An asparagine on a helix near the C-terminus marked the site examined here, on an acyl-CoA dehydrogenase/oxidase C-terminal domain-containing protein from Actinomycetes. The site also took in aromatic and charged helical residues and a proline-rich N-terminal tail. The binder was a 72-residue minibinder with four strands and a helix. Every structure and effect described here was predicted, and none rests on a binding measurement.

Target sequence: MSPTAVSARPGPPGGPAPSGPATPFGFPRRLDALHADVLREDAGGPPGRRVPSPDGLVLLAAADRDGSSPGRFGLACRPATPEELAVPAPAREAFGAGLLALHCDLVEHTVRHALDHLGARTSGGADLLSRQLVQAGLADAALVLLEERAGGPPAGRDALGRAHLRLVAAGRTLLRLLGASGFLADGPGGELHAAEIAVNVYAHPGSEG

Starting binder: SDEWEYWSEKLPLKRATQYSVFIYKNGKEVAFATIIIDKEGNATVQYVEIYDEDVTEEEIDAVIEAIIKQLQ

Structure prediction before any mutation:
């Protein structure tokens, strides 16, 4: 078997790029709302700030969609301003807890989507093994969701990151159940990845200071 | 024979680099992938979306493997 050859380009070729995935759950908008919510009570800071990541970055909703990433997913990433770097630890901790809750809400949305989609396809005659795998996958995702919601906020960055990774894995299980339909215009695949980008930026486990 | 090309954008993070990779077959954008390469050179493919009906997952997996070798 010959290795596949691939060449780097300096940039995209001309012509229209495919549109990015839709955001029916609204992860980018909800991310923006989370920034505003956790900073509402910090009366000493300028308006319009966002909560910085441990690497000094800010992830926020993009004003415009474009073909670039993270813009393909409705997100923008930029360096934090000095005022944002001054955001105190309680607000950063509240943001971390809120981001985990938002990730849980997205996985719940995905479970509901999968139930609706797979319920509409039961007349397709899946064999018993295929139905058992579907039920097991849904149950596994639901258990992750319940466990993460029942626990208190994870203690520390590594625990928070591991919680997010369990949710990422639950999302991937749901996408396997959905197959190609998970990436249709109203499917959850793009927004699950938007959440994963937020995890990469804010909650990457094992980071060292 | 097919001509495969890619273009990528970096997002440098403290412990890894996130690469957003746009994949072209014969000049047409056919797929997108997100690849994380950590400081030790380990690659994780987090996301793959294939836009073209005639492109298979097996083809894209092979192209992504080749891209990762170039990014490492």
């Amino acid at each position: 078997m010959s290795p596949t050859a691939v060449s780097a380009r300096p940039g995209p070729p001309g012509g229209p790029a495919p549109s990015g995935p839709a955001t029916p759950f609204g992860f980018p908008r909800r991310l923006d709302a989370l920034h505003a919510d956790v900073l509402r009570e910090d009366a000493g800071g300028p308006p319009g700030r966002r909560v910085p990541s441990p690497d000094g970055l800010v992830l926020l909703a993009a004003a415009d969609r474009d073909g670039s990433s993270p813009g393909r997913f409705g997100l923008a990433c930029r360096p934090a301003t000095p005022e944002e770097l001054a955001v105190p630890a309680p607000a950063r901790e509240a943001f971390g807890a809120g981001l985990l809750a938002l990730h849980c809400d997205l996985v719940e949305h995905t479970v509901r989507h999968a139930l609706d989609h797979l319920g509409a396809r039961t007349s397709g005659g899946a064999d018993l093994l295929s139905r058992q795998l579907v039920q097991a996958g849904l149950a596994d995702a639901a258990l992750v969701l319940l466990e993460e919601r029942a626990g208190g906020p994870p203690a520390g960055r590594d625990a928070l990151g591991r919680a997010h990774l369990r949710l990422v894995a639950a999302g991937r299980t749901l996408l396997r159940l959905l197959g190609a339909s998970g990436f249709l215009a109203d499917g959850p695949g793009g927004e699950l990845h938007a959440a994963e980008i937020a995890v990469n930026v804010y909650a990457h486990p094992g980071s060292e200071g | 024979s097919d001509e495969w090309e890619y273009w990528s954008e970096k997002l440098p993070l403290k412990r890894a680099t996130q690469y957003s990779v746009f994949i072209y077959k014969n000049g047409k954008e056919v797929a997108f992938a997100t690849i994380i390469i950590d400081k030790e050179g380990n690659a994780t493919v987090q996301y793959v979306e294939i836009y073209d009906e005639d492109v298979t997952e097996e083809e894209i997996d092979a192209v992504i493997e080749a891209i990762i070798k170039q990014l490492q």

In the starting model, the binder's first strand paired with the target's tail through backbone hydrogen bonds. Binder Q18 and Q46 hydrogen-bonded to the asparagine, target N200, while binder F32 and Y47 lay against target F73. Each design was made from the best one so far, called the reference, and compared with it.

Grafting W7E/Q46L onto the starting reference was predicted to loosen its grip on the target greatly. Binder W7, in the first strand, had rested on target R9, G11 and P12, and Q46, in the fourth, had lain against target E196 while bonding to N200. The swaps removed a broad ring and a hydrogen-bonding amide. The variant could not be placed reliably on the target, and the loss could not be divided between them.

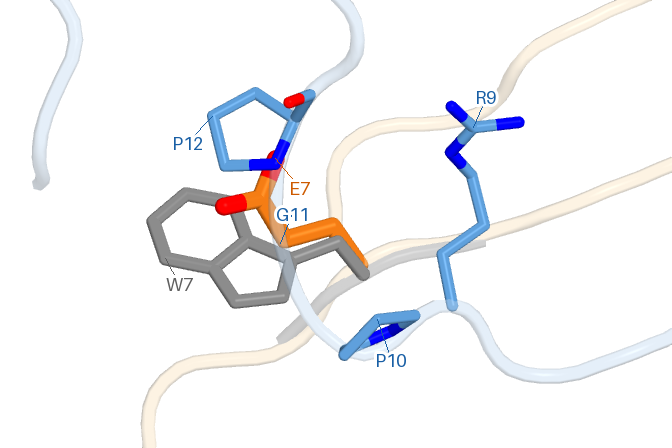
W7E laid onto the earlier pose near target R9, P10, G11 and P12, with the old side chain gray, the new one orange and target residues blue. Throughout, dashed lines are the polar contacts of just the one model drawn; some don't hold up in repeat predictions, and the text doesn't count them.

The modelled interaction made by the Q18E variant lost much of its strength against the reference. In the second strand, the glutamate kept the hydrogen bond to target N200 and added one to S69, but binder F22 lost its contact with target S68, and binder Q46 its contact with target E196. Since the shape hardly changed, the likely cost was that of drawing a charged group out of water near the acidic E196.

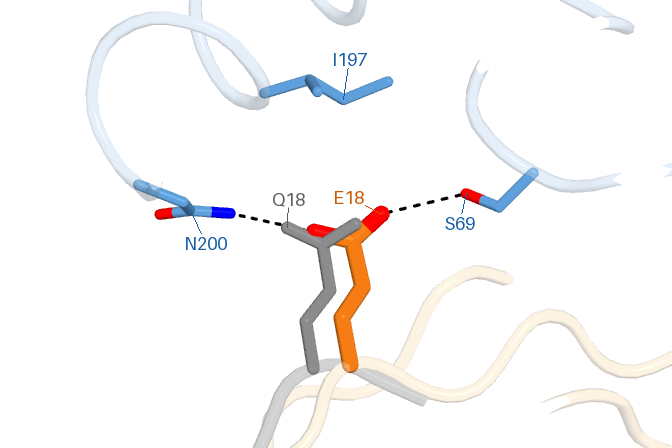
Q18E with target S69, I197 and N200.

Predicted affinity for the target decreased sharply following Q46S/Y47S. Binder Y47, in the fourth strand, had fitted among target F73, F183, G190 and H193, whereas S47 touched R172. Binder S46 bonded to R172 through its backbone, in place of the glutamine's contacts with target E196 and N200, and the binder shifted. The serines were probably too short to fill the original site, though their separate effects were unresolved.

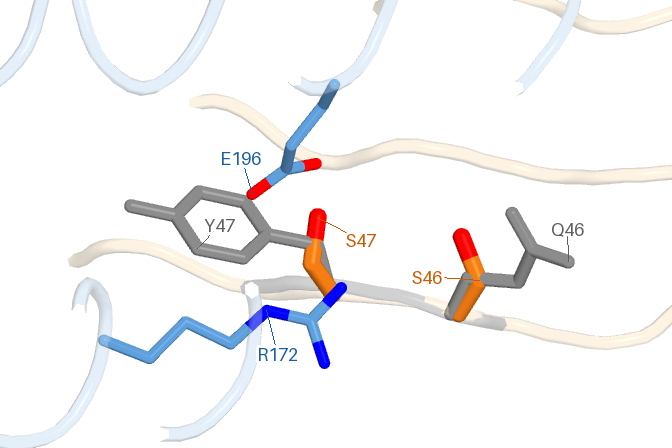
Q46S/Y47S near target R172 and E196, with the old binder laid onto the new pose.

Introducing F32I greatly loosened the binder's computed grip. The phenylalanine, in the third strand, had lain against target S69, R72 and F73; the isoleucine met F183 and H193 in a shifted pose. Binder E9 also lost its hydrogen bond to the backbone of target S69. Both side chains are hydrophobic, which suggested that the flat shape of the ring helped to seat the sheet.

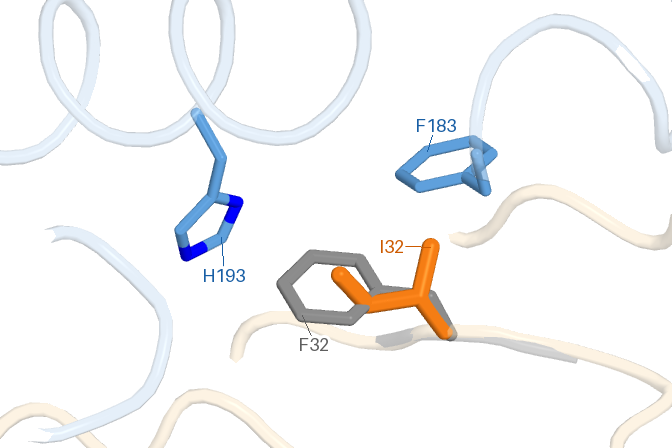
F32I near target F183 and H193, with the old binder laid onto the new pose.

The interaction made by the I36S variant was predicted to lose strength against the reference. Binder I36, further along the third strand, had only grazed target N200, and serine made no lasting contact. Elsewhere, binder E9, R15 and F22 lost contacts with target S69, S207 and S68, respectively. Nonpolar bulk here may have supported the surrounding interface despite touching little of the target.

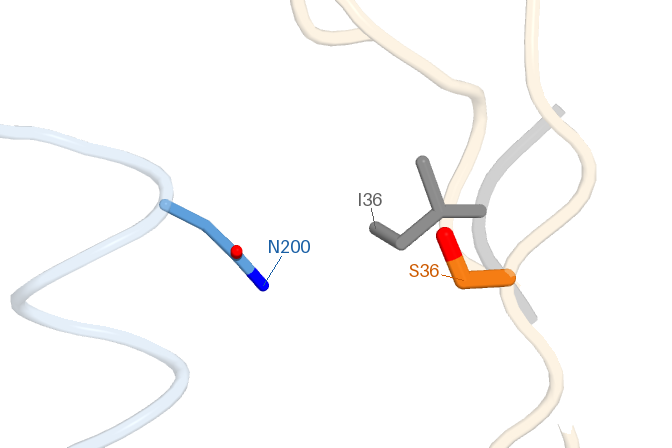
I36S beside target N200.

Expected affinity increased following I36M, and this design became the reference. Where isoleucine had scarcely reached target N200, methionine packed against both N200 and H204. Its longer, unbranched side chain apparently spanned a gap that isoleucine and serine left open.

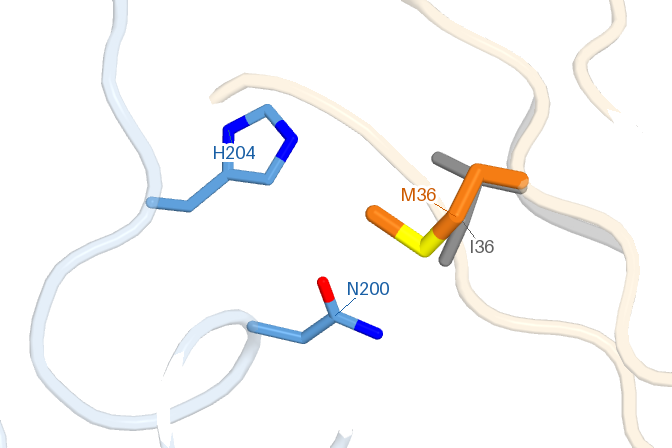
I36M with target N200 and H204.

Grafting Q18W onto the new reference loosened its predicted grip severely. The tryptophan leaned on target I197 and gave up the glutamine's hydrogen bond to N200. Binder F22, E29 and Y47 also lost touch with target G67, P18 and G190, respectively. Taken with Q18E, this suggested a position suited to a neutral polar group of modest size.

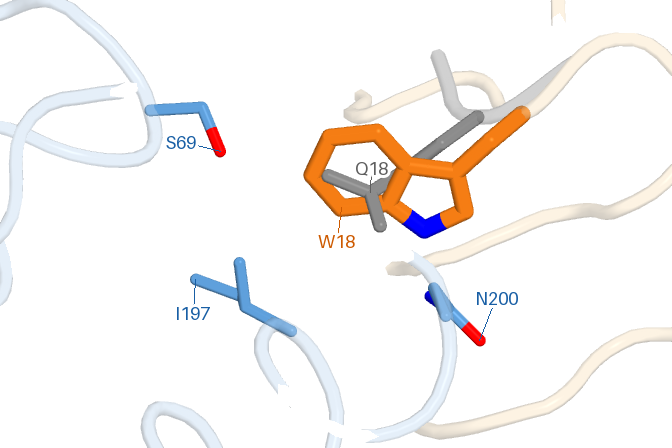
Q18W with target S69, I197 and N200.

The modelled interaction of the E5T/W7L variant gained strength over the reference, and both swaps were carried forward. Binder E5 had formed a salt bridge with target R9, and W7 had covered R9, G11 and P12. Now T5 touched target T4 and V6, and L7 lay on V6 and S7. The pairing with the tail slid, so that binder W4 bonded to the backbone of target T4 instead of S7 and packed against M1 and P3. Threonine's preference for strands may have favored this register, but neither swap was tested alone.

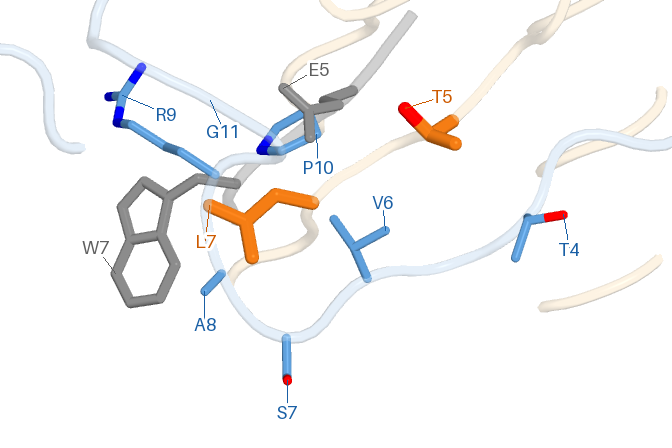
E5T/W7L with target T4, V6, S7, A8, R9, P10 and G11.

Computed affinity was about maintained following A66P/Q70N, and the reference stood. In the binder's helix, P66 touched target P3 as alanine had, while the shorter N70 lost the glutamine's hydrogen bond to the P3 backbone. Proline usually strains a helix, so the result hinted that this end of the binder was forgiving.

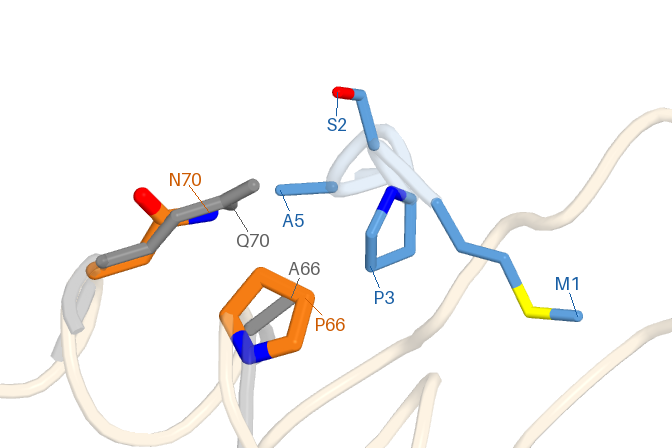
A66P/Q70N with target M1, S2, P3 and A5.

Adding R15Y/Q46E to the reference was predicted to loosen its grip. Binder R15, in the loop after the first strand, had touched target G206 and S207; tyrosine met H204 and G206 and bonded to the backbone of N200. Binder E46 kept the hydrogen bond to N200 but brought a negative charge close to target E196. That repulsion plausibly outweighed anything the ring offered, although the pair of swaps left this uncertain.

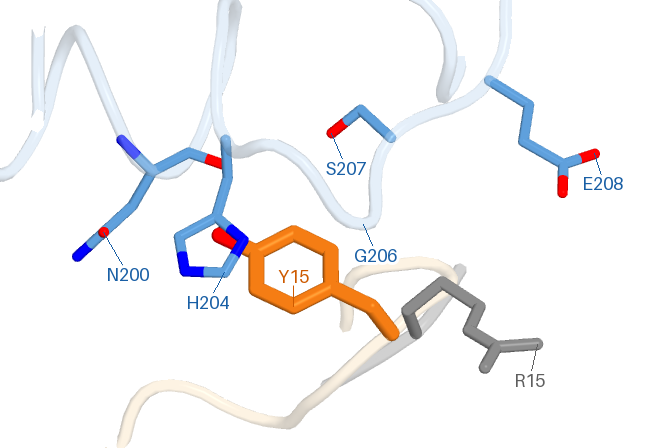
R15Y with target N200, H204, G206, S207 and E208.

The interaction made by the R15W variant gained predicted strength, making it the next reference. The tryptophan hydrogen-bonded to the backbone of target N200 and spread over N200, H204 and G206, where arginine had reached G206 and S207. New hydrogen bonds also joined binder K14 to the backbone of target P54, and binder Q46 to target E196. An indole combines a broad face with a hydrogen-bond donor, which seemed to suit this patch. Its resemblance to tyrosine cast further suspicion on Q46E in the preceding design.

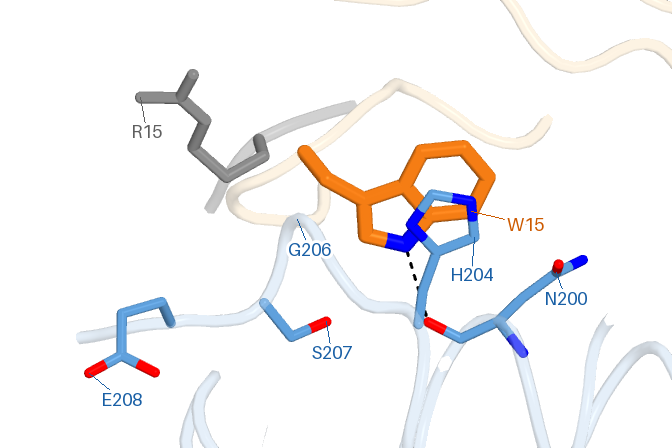
R15W with target N200, H204, G206, S207 and E208.

Predicted affinity fell steeply following E9L/E29I. Binder E9, in the first strand, had brushed target S68 and S69, while E29, in the third, had formed a salt bridge with target R9 and touched G14. The variant had no dependable placement. Losing the salt bridge was one possible cause, and setting leucine beside polar serines was another.

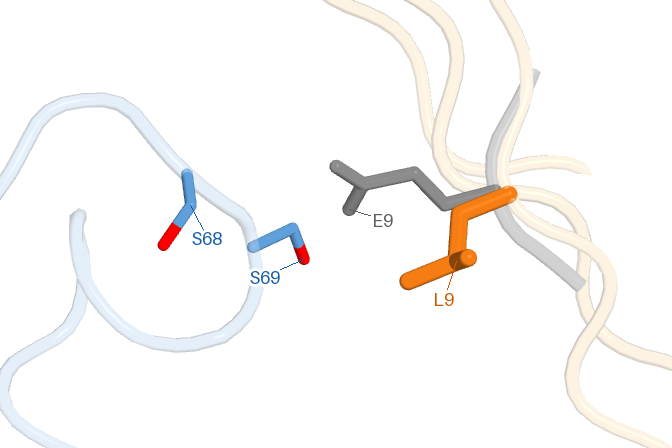
E9L laid onto the earlier pose beside target S68 and S69.

Grafting T5Q/G27Y onto the reference left its modelled grip essentially unchanged, and neither swap was kept. Binder Q5 retained the contact with target V6 but not T4, while Y27 rested on target P10, which the loop glycine had hardly reached. These contacts with the tail may have been minor, or may have offset each other.

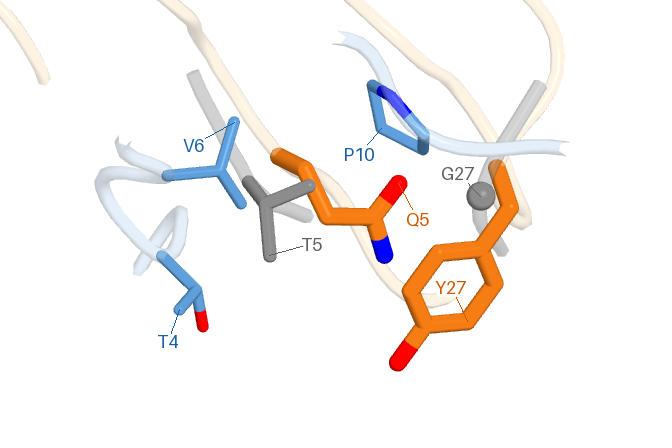
T5Q/G27Y with target T4, V6 and P10.

The computed interaction of the E29F variant was far weaker than that of the reference. The glutamate's salt bridge to target R9 and contact with G14 disappeared, and the binder adopted a different pose with F29 against target F183. Both designs with a hydrophobic residue here had fared badly, suggesting that the carboxylate helped to orient the binder.

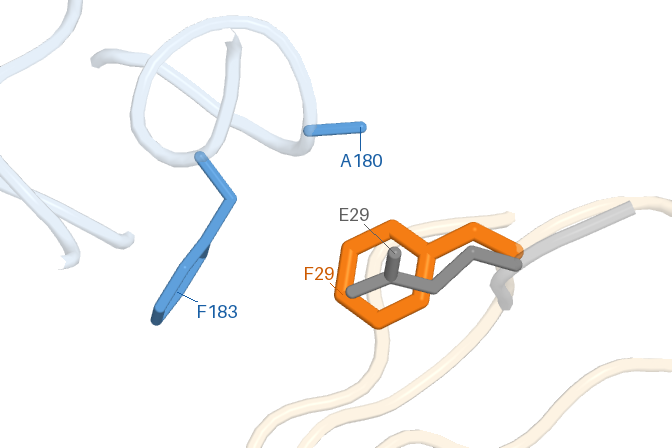
E29F near target A180 and F183, with the old binder laid onto the new pose.

Expected affinity decreased greatly following L11I/Q46A. Binder L11, in the first strand, had touched target L57 and C77, but isoleucine reached only C77. Binder A46 lost the hydrogen bonds to target E196 and N200 and merely skimmed R172, H193 and E196. Either loss could have mattered, and a new contact between binder L13 and target V201 did not make up the difference.

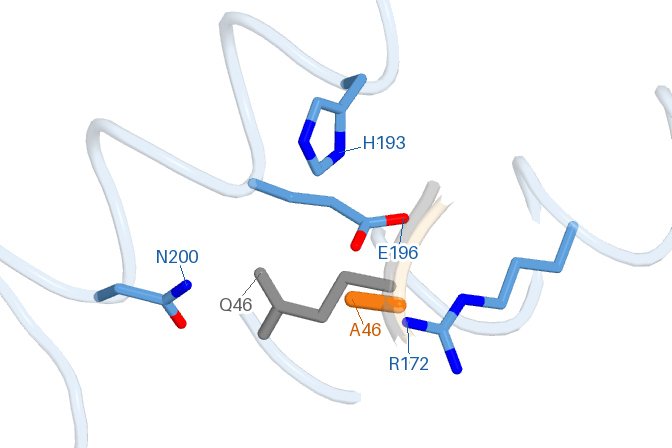
Q46A with target R172, H193, E196 and N200.

Placing L11E on the reference was predicted to loosen its grip drastically. Glutamate gave up the packing against target L57 and C77 and found no stable partner. Nearby, binder K14 exchanged its hydrogen bonds to target P54 and D55 for a salt bridge with D55. This single swap pointed to a small hydrophobic patch that accommodated charge poorly.

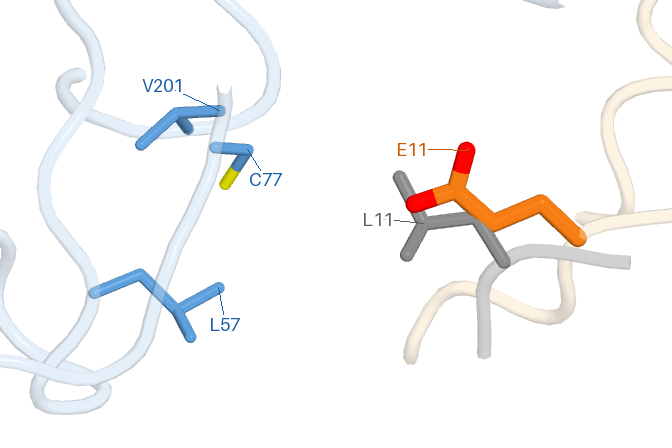
L11E with target L57, C77 and V201.

The interaction made by the V63M variant kept roughly the predicted strength of the reference, which stayed in place. In the binder's helix, valine had touched target M1 and P3, and methionine touched only P3. Target R72 meanwhile changed its salt-bridge partner from binder E49 to E29. Extra length seemed to bring little at the tip of the tail.

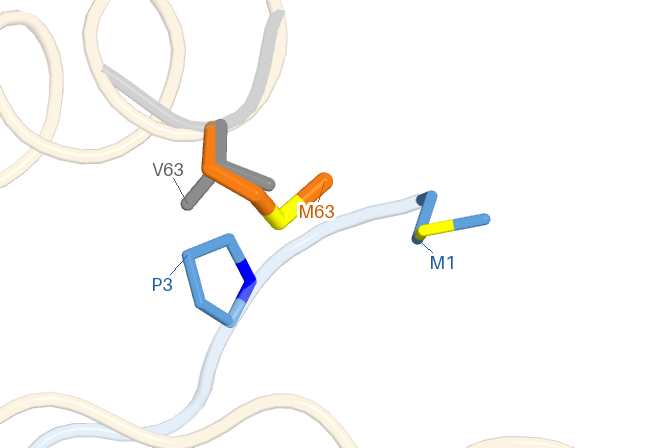
V63M with target M1 and P3.

Modelled affinity was about maintained following L7K, and the swap was not adopted. Binder L7 had lain along target V6, S7 and A8, whereas lysine held no persistent contact. The pose shifted, binder W4 lost its contacts with target M1, P3 and T4, and binder E29 gained a salt bridge with target R72. The contacts did not readily explain why these losses cost so little.

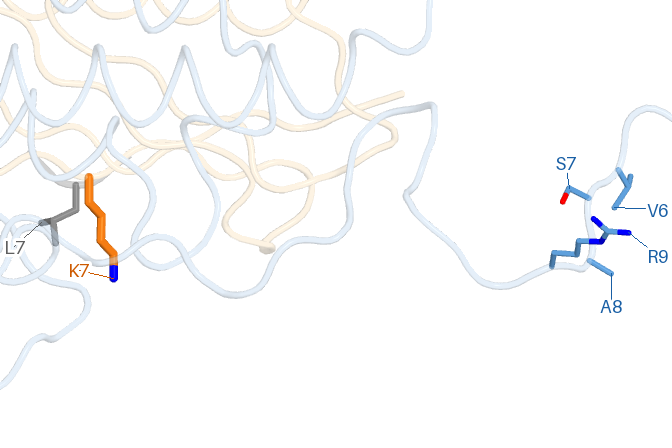
L7K with target V6, S7, A8 and R9.

The best design overall carried E5T/W7L/R15W/I36M. It was predicted to bind far better than the start, and its interface was modelled with confidence.

Final binder: SDEWTYLSEKLPLKWATQYSVFIYKNGKEVAFATIMIDKEGNATVQYVEIYDEDVTEEEIDAVIEAIIKQLQ

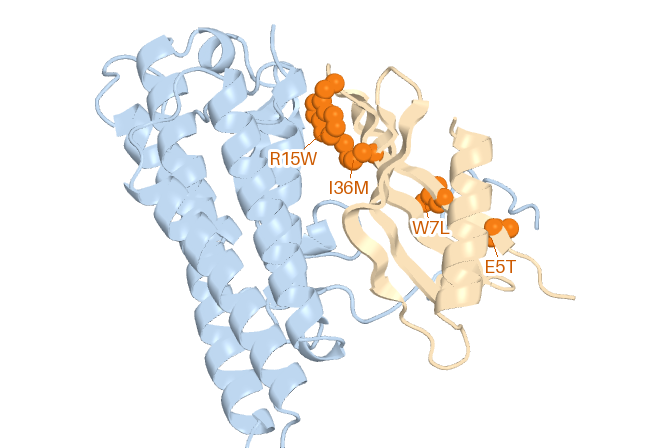
The final complex, with the target pale blue, the binder pale orange and the side chains that differ from the start as orange spheres.

The predictions favored a binder that surrounded target N200 with neutral hydrogen-bonding groups and close packing. Binder position 18 did best as glutamine, against both an acid and a large ring. Glutamine also appeared preferable at 46, beside target E196, although every swap there came with another. Methionine at 36 supplied nonpolar reach toward N200, where serine fell short, and tryptophan at 15 covered target N200, H204 and G206.

Across the rest of the sheet, the models favored binder L11 on target L57 and C77, the ring of binder F32 against target R72 and F73, and the acidic binder E29 within reach of a target arginine. Binder Y47, among target F73, F183 and H193, probably belonged with these. Along the target's tail, binder T5 and L7 were favored as a pair, but those positions and the binder's helix tolerated some change. The swaps to avoid, by these predictions, were those that put an acid at 11 or 18 and probably 46, made 29 hydrophobic, or stripped the aromatic rings that faced target F73.